Biochemist: What are the target and the starting antibody?

Structural biologist: The target is a DUF6455 domain-containing protein from Roseivivax, possibly just one domain of it: MRPQPLGDPRRHLMRVRRMAKAIGADPAAARNSGVIEHAEWAEIVTRCRSCGAPERCDDWLDAHEESPDAMPGCLNARILEKLKP

The starting Fv is: VH: EVQLQESGPSLVKPSQTLSLTCSVTGDSITNHFWSWIRKFPGNKLEYMGYISKRGKLVYHPSLKSRISITRDTSKNQYYLQLNSVTTEDTATYYCASITKDVWGAGTTVTVSS VL: DIVLTQSPATLSVTPGDSVSLSCRASQSIYDNLHWYQQKSHESPRLLIKYVDLLMSGIPSRFSGSGSGTDFTLSINSVETEDFGMYFCQQSYQTSRTFGGGTKLEIK

The predicted pose of the binder on its target:
């Protein structure tokens, strides 16, 4: 474990969105319906920005347009599961 | 409500191919991930593999050389084929949706001479 | 393959007791650990996903904890409908290995 600056917010936002799409979670619907608040969404993106394997994540997302589960080791796997309809 | 039912032979001879059908009602099979799971004597479960919504296949590595999962969307069915069976393949076979947690009742297949 | 070792193999309890079931992974699987229940003559049912995410319709007396290699399923005040087999399952590798199970039975 090493203290690192958080990853680029734009790239990680896209990673969260791609991961959600791949597993059938819908963060926009969850925000619009109040299942999660803005602060919780920010926590999801910030958690993704602290990920130590962004290149592995990109490779996984390129190979998995659909998946029953998030990438093994994804820090957001549990919360994204809650965002499935 | 989604329902699953396994069908196929209850007895298969060694070296033959085990073929099972899962019939799905209540939704289209293109809307979910569909799997086969088996339970051996002694209560050990094994995840065999799945077919994705778009037809992509993922198999348990130890079965990869012998297993085939296919589907027929017009019949709303998906299938298991397991080649070159031995008595160690004797088990109760379940079809299930891994994303909906919906299972068939299971079908017991015995591999014996 | 990742091996999941469940202990004990059998738990004999009286309804109302609280119990803990152990699942140990042969290598870290982070939080990719799920719990299933299988009652006699029934198909398995998912209780908990990702260590502690309780599935819809599952009573709140069920809970999960752990991380990495050591995981626990807890049942507060066991009810008669809870007797049966409990399996952990990992989704870290494509083998999606199940544990050997713990049988929860009436004393």
């Amino acid at each position: 474990m090493r203290p690192q600056p958080l990853g680029d917010p734009r790239r990680h936002l896209m990673r969260v969105r791609r991961m959600a799409k791949a597993i059938g979670a819908d963060p926009a619907a969850a925000r619009n319906s109040g299942v999660i608040e803005h602060a919780e969404w920010a926590e999801i993106v910030t958690r993704c920005r602290s990920c130590g394997a962004p290149e592995r994540c990109d490779d996984w997302l390129d190979a998995h347009e659909e998946s029953p589960d998030a990438m093994p080791g994804c820090l957001n796997a549990r919360i994204l599961e809650k965002l499935k309809p | 409500e989604v329902q699953l039912q396994e069908s196929g032979p209850s007895l298969v001879k060694p070296s033959q191919t085990l073929s099972l059908t899962c019939s799905v009602t209540g939704d289209s099979i293109t809307n979910h991930f569909w799997s086969w799971i088996r339970k051996f004597p002694g209560n050990k479960l094994e995840y065999m593999g799945y077919i994705s919504k778009r037809g992509k296949l993922v198999y348990h590595p130890s079965l990869k050389s012998r297993i085939s999962i296919t589907r027929d969307t017009s019949k709303n069915q998906y299938y298991l084929q397991l080649n070159s069976v031995t008595t160690e393949d004797t088990a109760t076979y379940y079809c299930a949706s891994i994303t909906k947690d919906v299972w068939g009742a299971g079908t017991t297949v015995t591999v014996s001479s | 393959d990742i091996v999941l070792t469940q202990s004990p193999a059998t738990l004999s309890v009286t309804p109302g007791d609280s119990v803990s079931l152990s699942c140990r992974a042969s290598q870290s699987i982070y939080d990719n650990l799920h719990w299933y229940q299988q009652k006699s003559h029934e198909s398995p049912r998912l209780l908990i996903k990702y260590v502690d995410l309780l599935m819809s319709g599952i009573p709140s007396r069920f809970s999960g904890s752990g991380s990495g290699t050591d995981f626990t399923l807890s049942i507060n005040s066991v009810e008669t409908e809870d007797f049966g087999m409990y399996f952990c399952q990992q989704s870290y590798q494509t083998s999606r290995t199940f544990g050997g199970g713990t049988k929860l039975e009436i004393k």

Numbering runs sequentially along each chain. Antibody residues are marked VH or VL, and the rest are the target's. All structures and binding effects here are computed, not measured.

Biochemist: Where does the Fv sit?

Structural biologist: On a target loop and the helix after it. VH holds the loop's acidic end: VH Ser52, Lys53 and Arg54 hydrogen-bond to Glu66, while VH Phe33, Tyr50, Ile98 and Thr99 surround Pro68. VL Lys49 and Arg96 form salt bridges with Asp69, VL Tyr92 rests on Pro72, and CDR-L2 covers the helix from Ala77 to Lys82.

Biochemist: What happens with VH Y50H and VL N32Y/Y50T?

Structural biologist: This variant badly underperforms the start in silico, and no reliable binding mode emerges. It shrinks the tyrosines that lie against Pro68 and the helix, and adds bulk in CDR-L1 beside Pro72 and Gly73. Lost packing or crowding could be responsible.

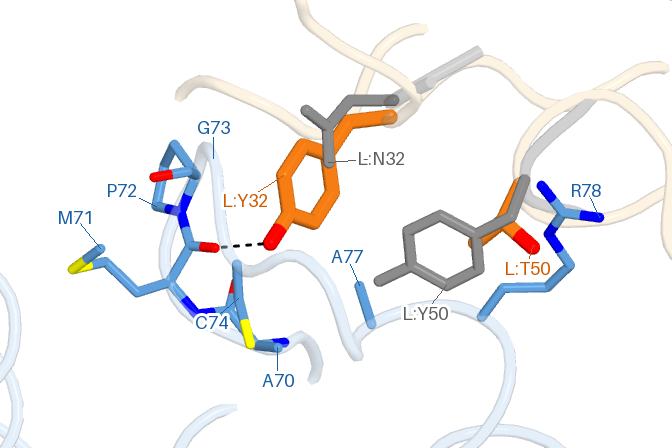
VL N32Y/Y50T near Pro72, Gly73, Ala77 and Arg78, with old side chains gray, new ones orange and target residues blue. Throughout, dashed lines are the polar contacts of just the one model drawn; the text goes by what most predictions agree on, which may be fewer bonds.

Biochemist: And VH R54K with VL D31W/Y92A?

Structural biologist: That is predicted to be beneficial and becomes the working design. VH Lys54 preserves the arginine's salt bridge to Glu65. In CDR-L1, VL Asp31 has no stable contact, whereas tryptophan spreads over Gly73, Cys74 and Leu75 and hydrogen-bonds to the Cys74 backbone. VL Ala92 largely releases Pro72, but VL Tyr30 and Asn32 settle against it. The broader coverage plausibly helps, though no mutation is isolated.

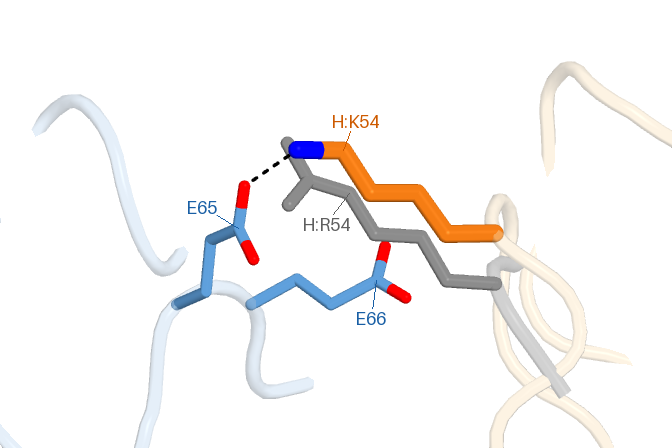
VH R54K beside Glu65 and Glu66.

Biochemist: What about VH H32N/V58I with VL W31V?

Structural biologist: It is predicted to be neutral, so the working design stays. Neither VH position engages the target, before or after. VL Val31 gives up the tryptophan's contacts, while VL Tyr50 gains a hydrogen bond to Asp69 that may compensate.

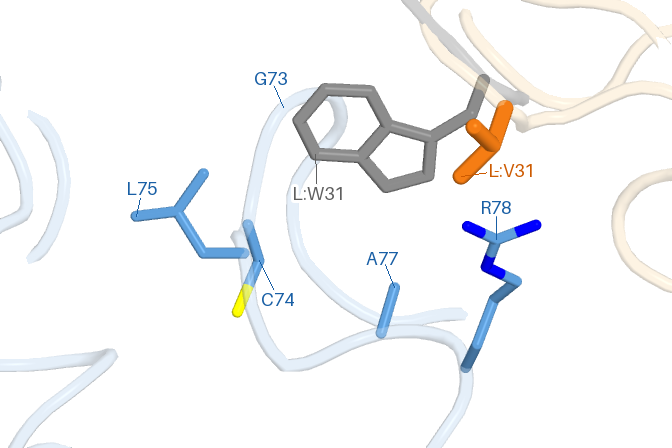
VL W31V near Gly73, Cys74 and Leu75.

Biochemist: How does VH K53H/K56H with VL K49Y fare?

Structural biologist: It underperforms by a wide margin in silico. In CDR-H2, VH His53 still hydrogen-bonds to Glu66, and position 56 stays peripheral. The framework residue VL Lys49 pairs with Asp69 and Glu81, whereas tyrosine only packs against Glu81. Losing that charge is a likely cause, although contacts with Pro68 and Pro72 also slip.

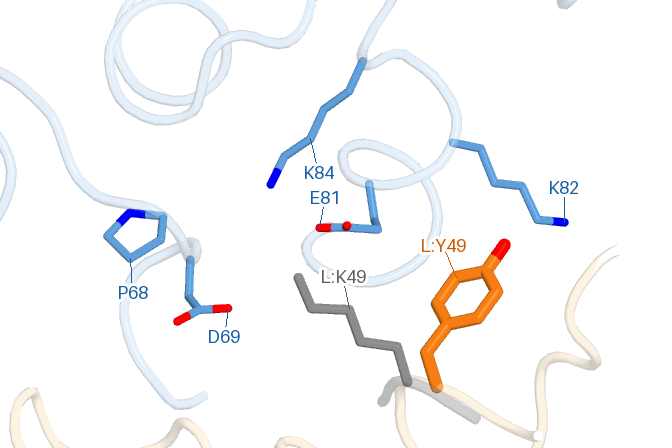
VL K49Y near Asp69, Glu81 and Lys84.

Biochemist: Take VH S52N with VL Y30N/L53F.

Structural biologist: The prediction is strongly deleterious, with no dependable placement of the Fv. It replaces the small VH hydroxyl at Glu66, removes the VL ring over Pro72 and Gly73, and enlarges the leucine against Glu81 and Lys82. Any of these could spoil the fit.

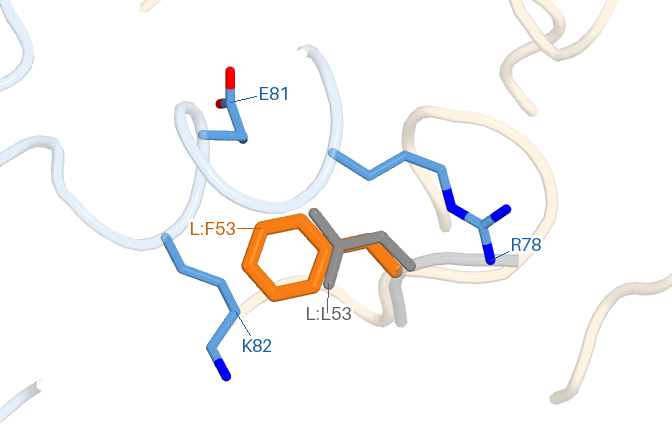
VL L53F near Arg78, Glu81 and Lys82.

Biochemist: What does VH K53P do alone?

Structural biologist: Little changes in silico, and it isn't adopted. Proline has no backbone NH to donate, and it trades the hydrogen bond to Glu66 for packing. That bond appears dispensable.

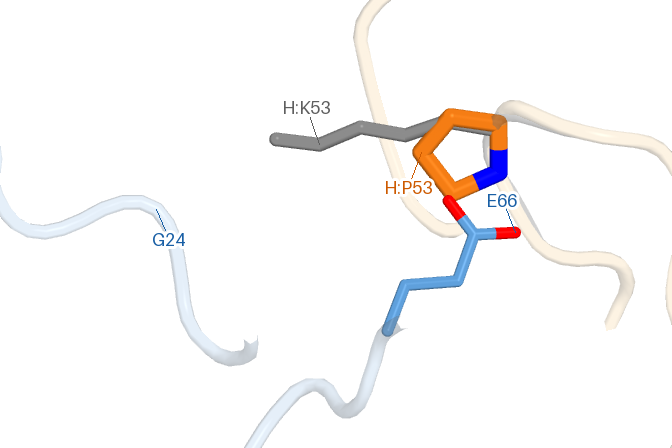
VH K53P near Gly24 and Glu66.

Biochemist: And VL W31D/N32S/A92N?

Structural biologist: Neutral again in the predictions, so the working design stands. VL Asp31 loses the tryptophan's patch, and VL Ser32 drops the asparagine's hydrogen bond to the Gly73 backbone and only grazes Pro72. VL Asn92 packs against that proline from CDR-L3, perhaps offsetting the losses.

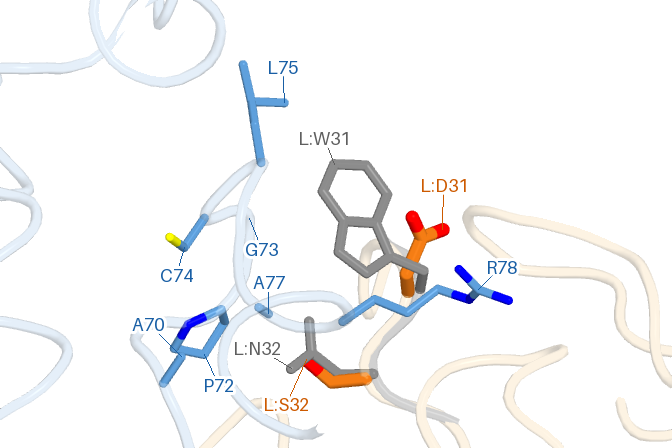
VL W31D/N32S near Pro72, Gly73, Cys74 and Leu75.

Biochemist: What about VL V51A?

Structural biologist: It outperforms the working design in silico and replaces it. Valine and alanine both merely brush Arg78, so the contacts don't explain the gain. A smaller side chain might let CDR-L2 settle more comfortably.

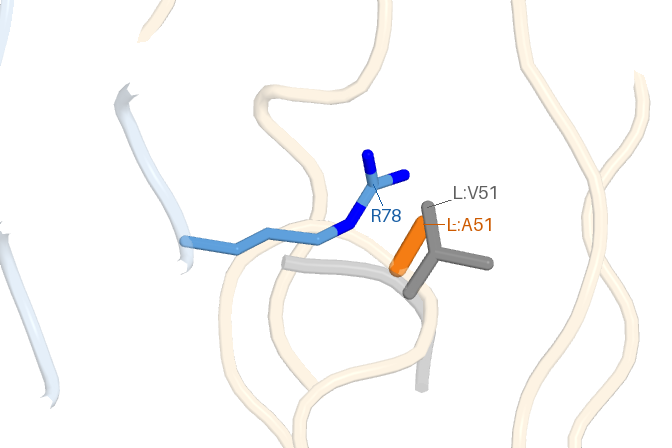
VL V51A beside Arg78.

Biochemist: How about VL Y30F/N32S/D52Q?

Structural biologist: This is predicted to be beneficial, and all three mutations carry forward. VL Phe30 covers Pro72 and Gly73 without needing a hydroxyl. VL Ser32 loosens its hold there, while VL Ser91 gains contact with Asp69. VL Gln52 still lies against Arg78 but forfeits the aspartate's salt bridge. Exposed salt bridges often yield little because water competes for the charges, which may apply here.

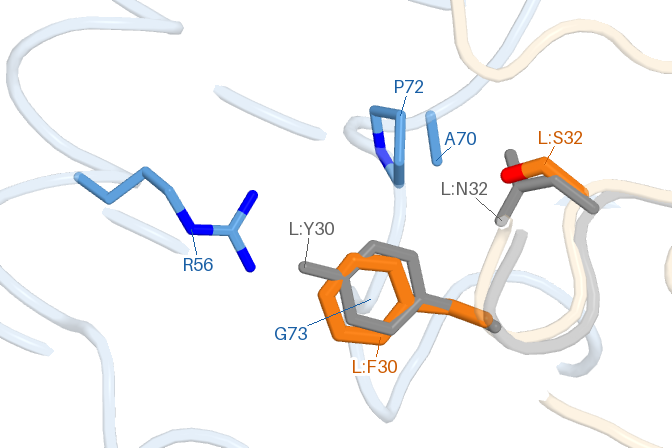
VL Y30F/N32S near Pro72 and Gly73.

Biochemist: Then VL W31M/Y50K/S91H?

Structural biologist: It heavily underperforms in silico. VL Met31 keeps only the tryptophan's contact with Arg78. In the working design, VL Tyr50 packs along Ala77, Arg78 and Glu81 and hydrogen-bonds to the Ala70 backbone; lysine retains just Glu81 from that set. VL Lys50 and His91 make polar contacts with Asp69, but VL Lys49 loses its salt bridge there. Crowding around one carboxylate seems a poor exchange for aromatic packing.

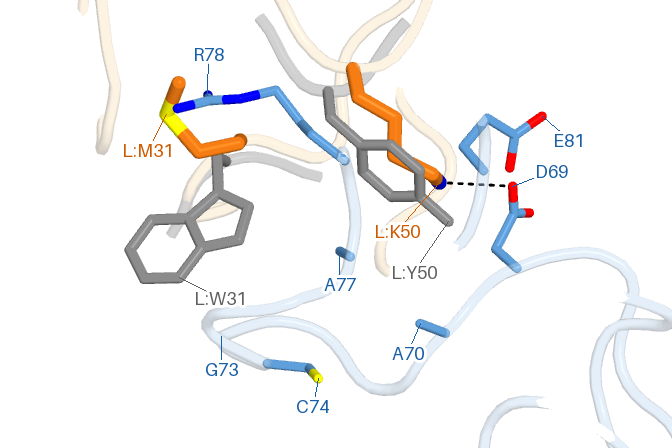
VL W31M/Y50K near Asp69, Cys74, Arg78 and Glu81.

Biochemist: And VL S32F/Y50R/R96H?

Structural biologist: Strongly deleterious, by prediction, and the complex has no convincing arrangement. It puts a large ring beside Pro72, removes the tyrosine from the helix, and replaces the CDR-L3 arginine at Asp69 with a shorter, mostly uncharged residue. Their effects can't be separated.

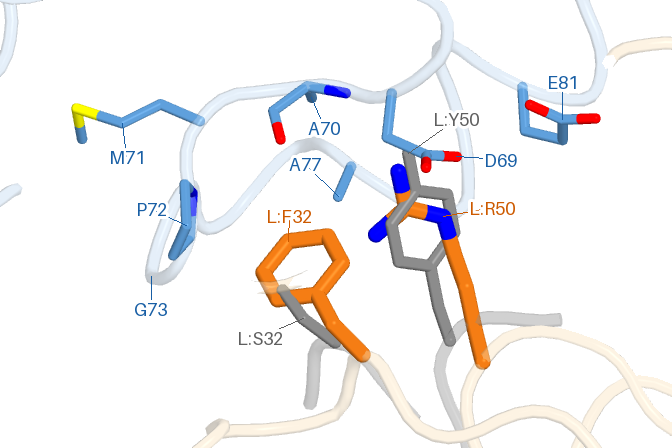
VL S32F/Y50R near Asp69, Pro72, Ala77 and Glu81.

Biochemist: What comes of VH T99I with VL L53Y/R96Q?

Structural biologist: It underperforms severely in silico. In CDR-H3, VH Ile99 leaves Pro68, where threonine packs. VL Tyr53 keeps Arg78 and Glu81 but loses Lys82, and VL Gln96 hardly reaches Asp69. New hydrogen bonds to Asp69 from VL Tyr50 and Ser91 apparently can't make up for this.

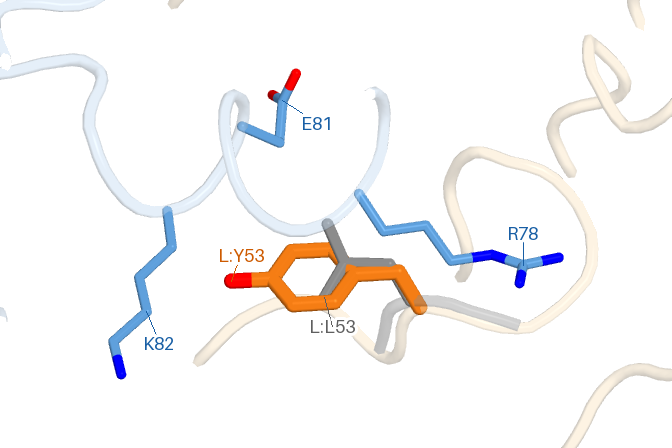
VL L53Y near Arg78, Glu81 and Lys82.

Biochemist: Consider VL F30G/W31T/Q52D.

Structural biologist: That is predicted to be highly deleterious. VL Gly30 and Thr31 let go of the stretch from Pro72 to Leu75, and VL Tyr50 loses hydrogen bonds to Ala70 and Arg78, although VL Asp52 regains its salt bridge. Earlier variants tolerate losing the tryptophan, so stripping both rings together may matter.

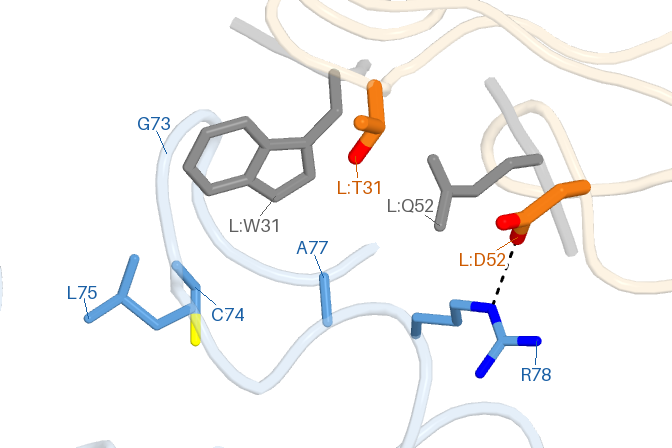
VL W31T/Q52D near Gly73, Cys74, Leu75 and Arg78.

Biochemist: What about VH K53P with VL A51V/Q52D?

Structural biologist: It underperforms in silico, though less drastically. VH Pro53 only skims Glu66, VL Val51 remains marginal to Arg78, and VL Asp52 restores the salt bridge. The proline is neutral alone in an earlier background, so suspicion falls on the VL reversions, particularly valine, given the predicted gain from V51A.

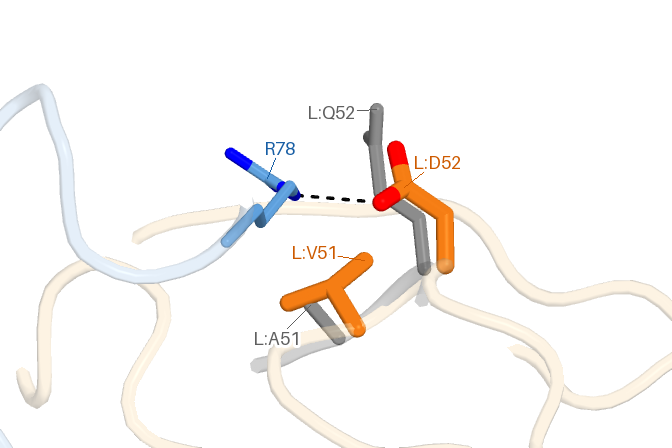
VL A51V/Q52D beside Arg78.

Biochemist: And VH K53P alone on this working design?

Structural biologist: It is predicted to be neutral and is left out. Packing against Glu66 again replaces the backbone hydrogen bond, which supports attributing the previous variant's decline to CDR-L2.

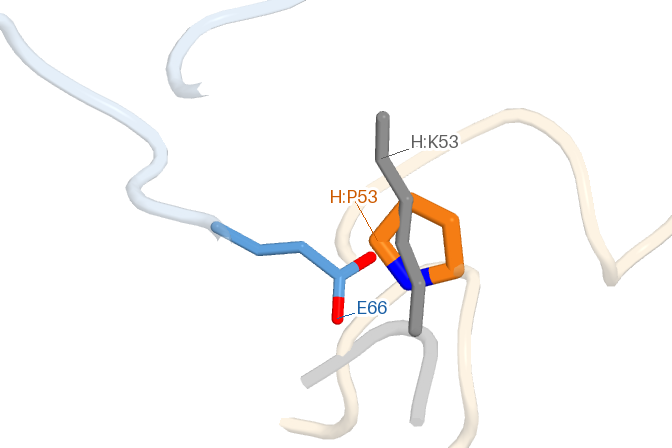
VH K53P beside Glu66.

Biochemist: How does VL R96Y do?

Structural biologist: It matches the working design in silico, so arginine stays. Tyrosine hydrogen-bonds to Asp69 in place of the salt bridge, suggesting that a long donor can serve here without a charge.

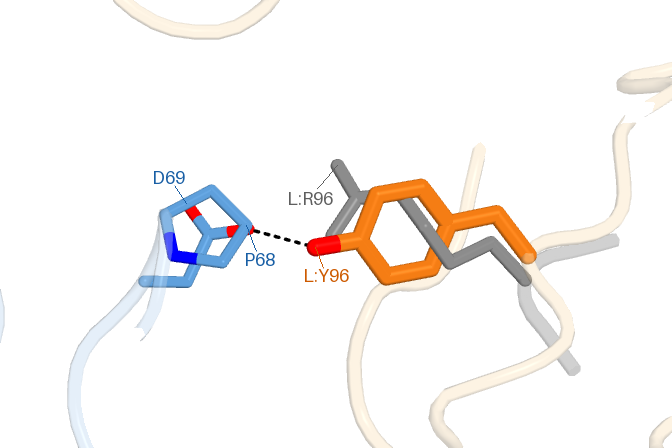
VL R96Y near Pro68 and Asp69.

Biochemist: Which design comes out best overall?

Structural biologist: The one with VH R54K and VL Y30F/D31W/N32S/V51A/D52Q/Y92A. It far outperforms the start in silico, with a confidently modelled interface: VH: EVQLQESGPSLVKPSQTLSLTCSVTGDSITNHFWSWIRKFPGNKLEYMGYISKKGKLVYHPSLKSRISITRDTSKNQYYLQLNSVTTEDTATYYCASITKDVWGAGTTVTVSS VL: DIVLTQSPATLSVTPGDSVSLSCRASQSIFWSLHWYQQKSHESPRLLIKYAQLLMSGIPSRFSGSGSGTDFTLSINSVETEDFGMYFCQQSAQTSRTFGGGTKLEIK

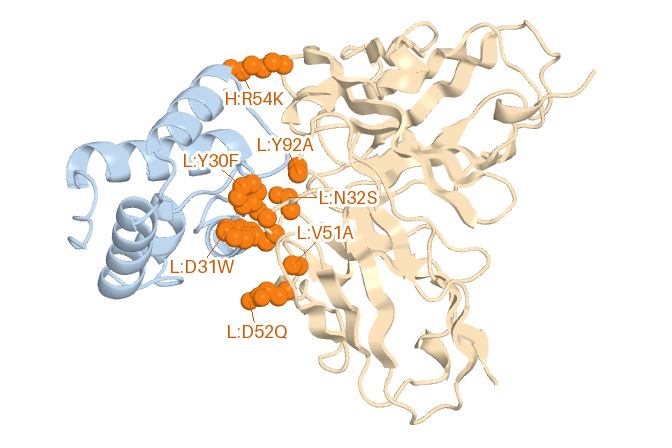
The final complex, with the target pale blue, the Fv pale orange and side chains that differ from the start as orange spheres.

Biochemist: So what does this target want from a binder?

Structural biologist: The predictions favor polar partners for its acidic residues and close packing over its prolines and helix. In VH, that means a small hydroxyl at 52 for Glu66, a positive charge at 54 for Glu65, and Phe33, Tyr50, Ile98 and Thr99 around Pro68. In VL, it means Lys49 between Asp69 and Glu81, a long donor at 96, and Tyr50 and Leu53 along the helix. Aromatics at VL 30 and 31 cover Pro72 through Leu75, though the tryptophan can be spared in some combinations. Alanine is preferred to valine at VL 51, and neutral glutamine suffices at VL 52.

The predictions argue against replacing VL Tyr50 or Lys49, putting rings at VL 32 or 53, or removing both CDR-L1 aromatics, although each warning rests on combined mutations. They also give no reason to chase a salt bridge to Arg78.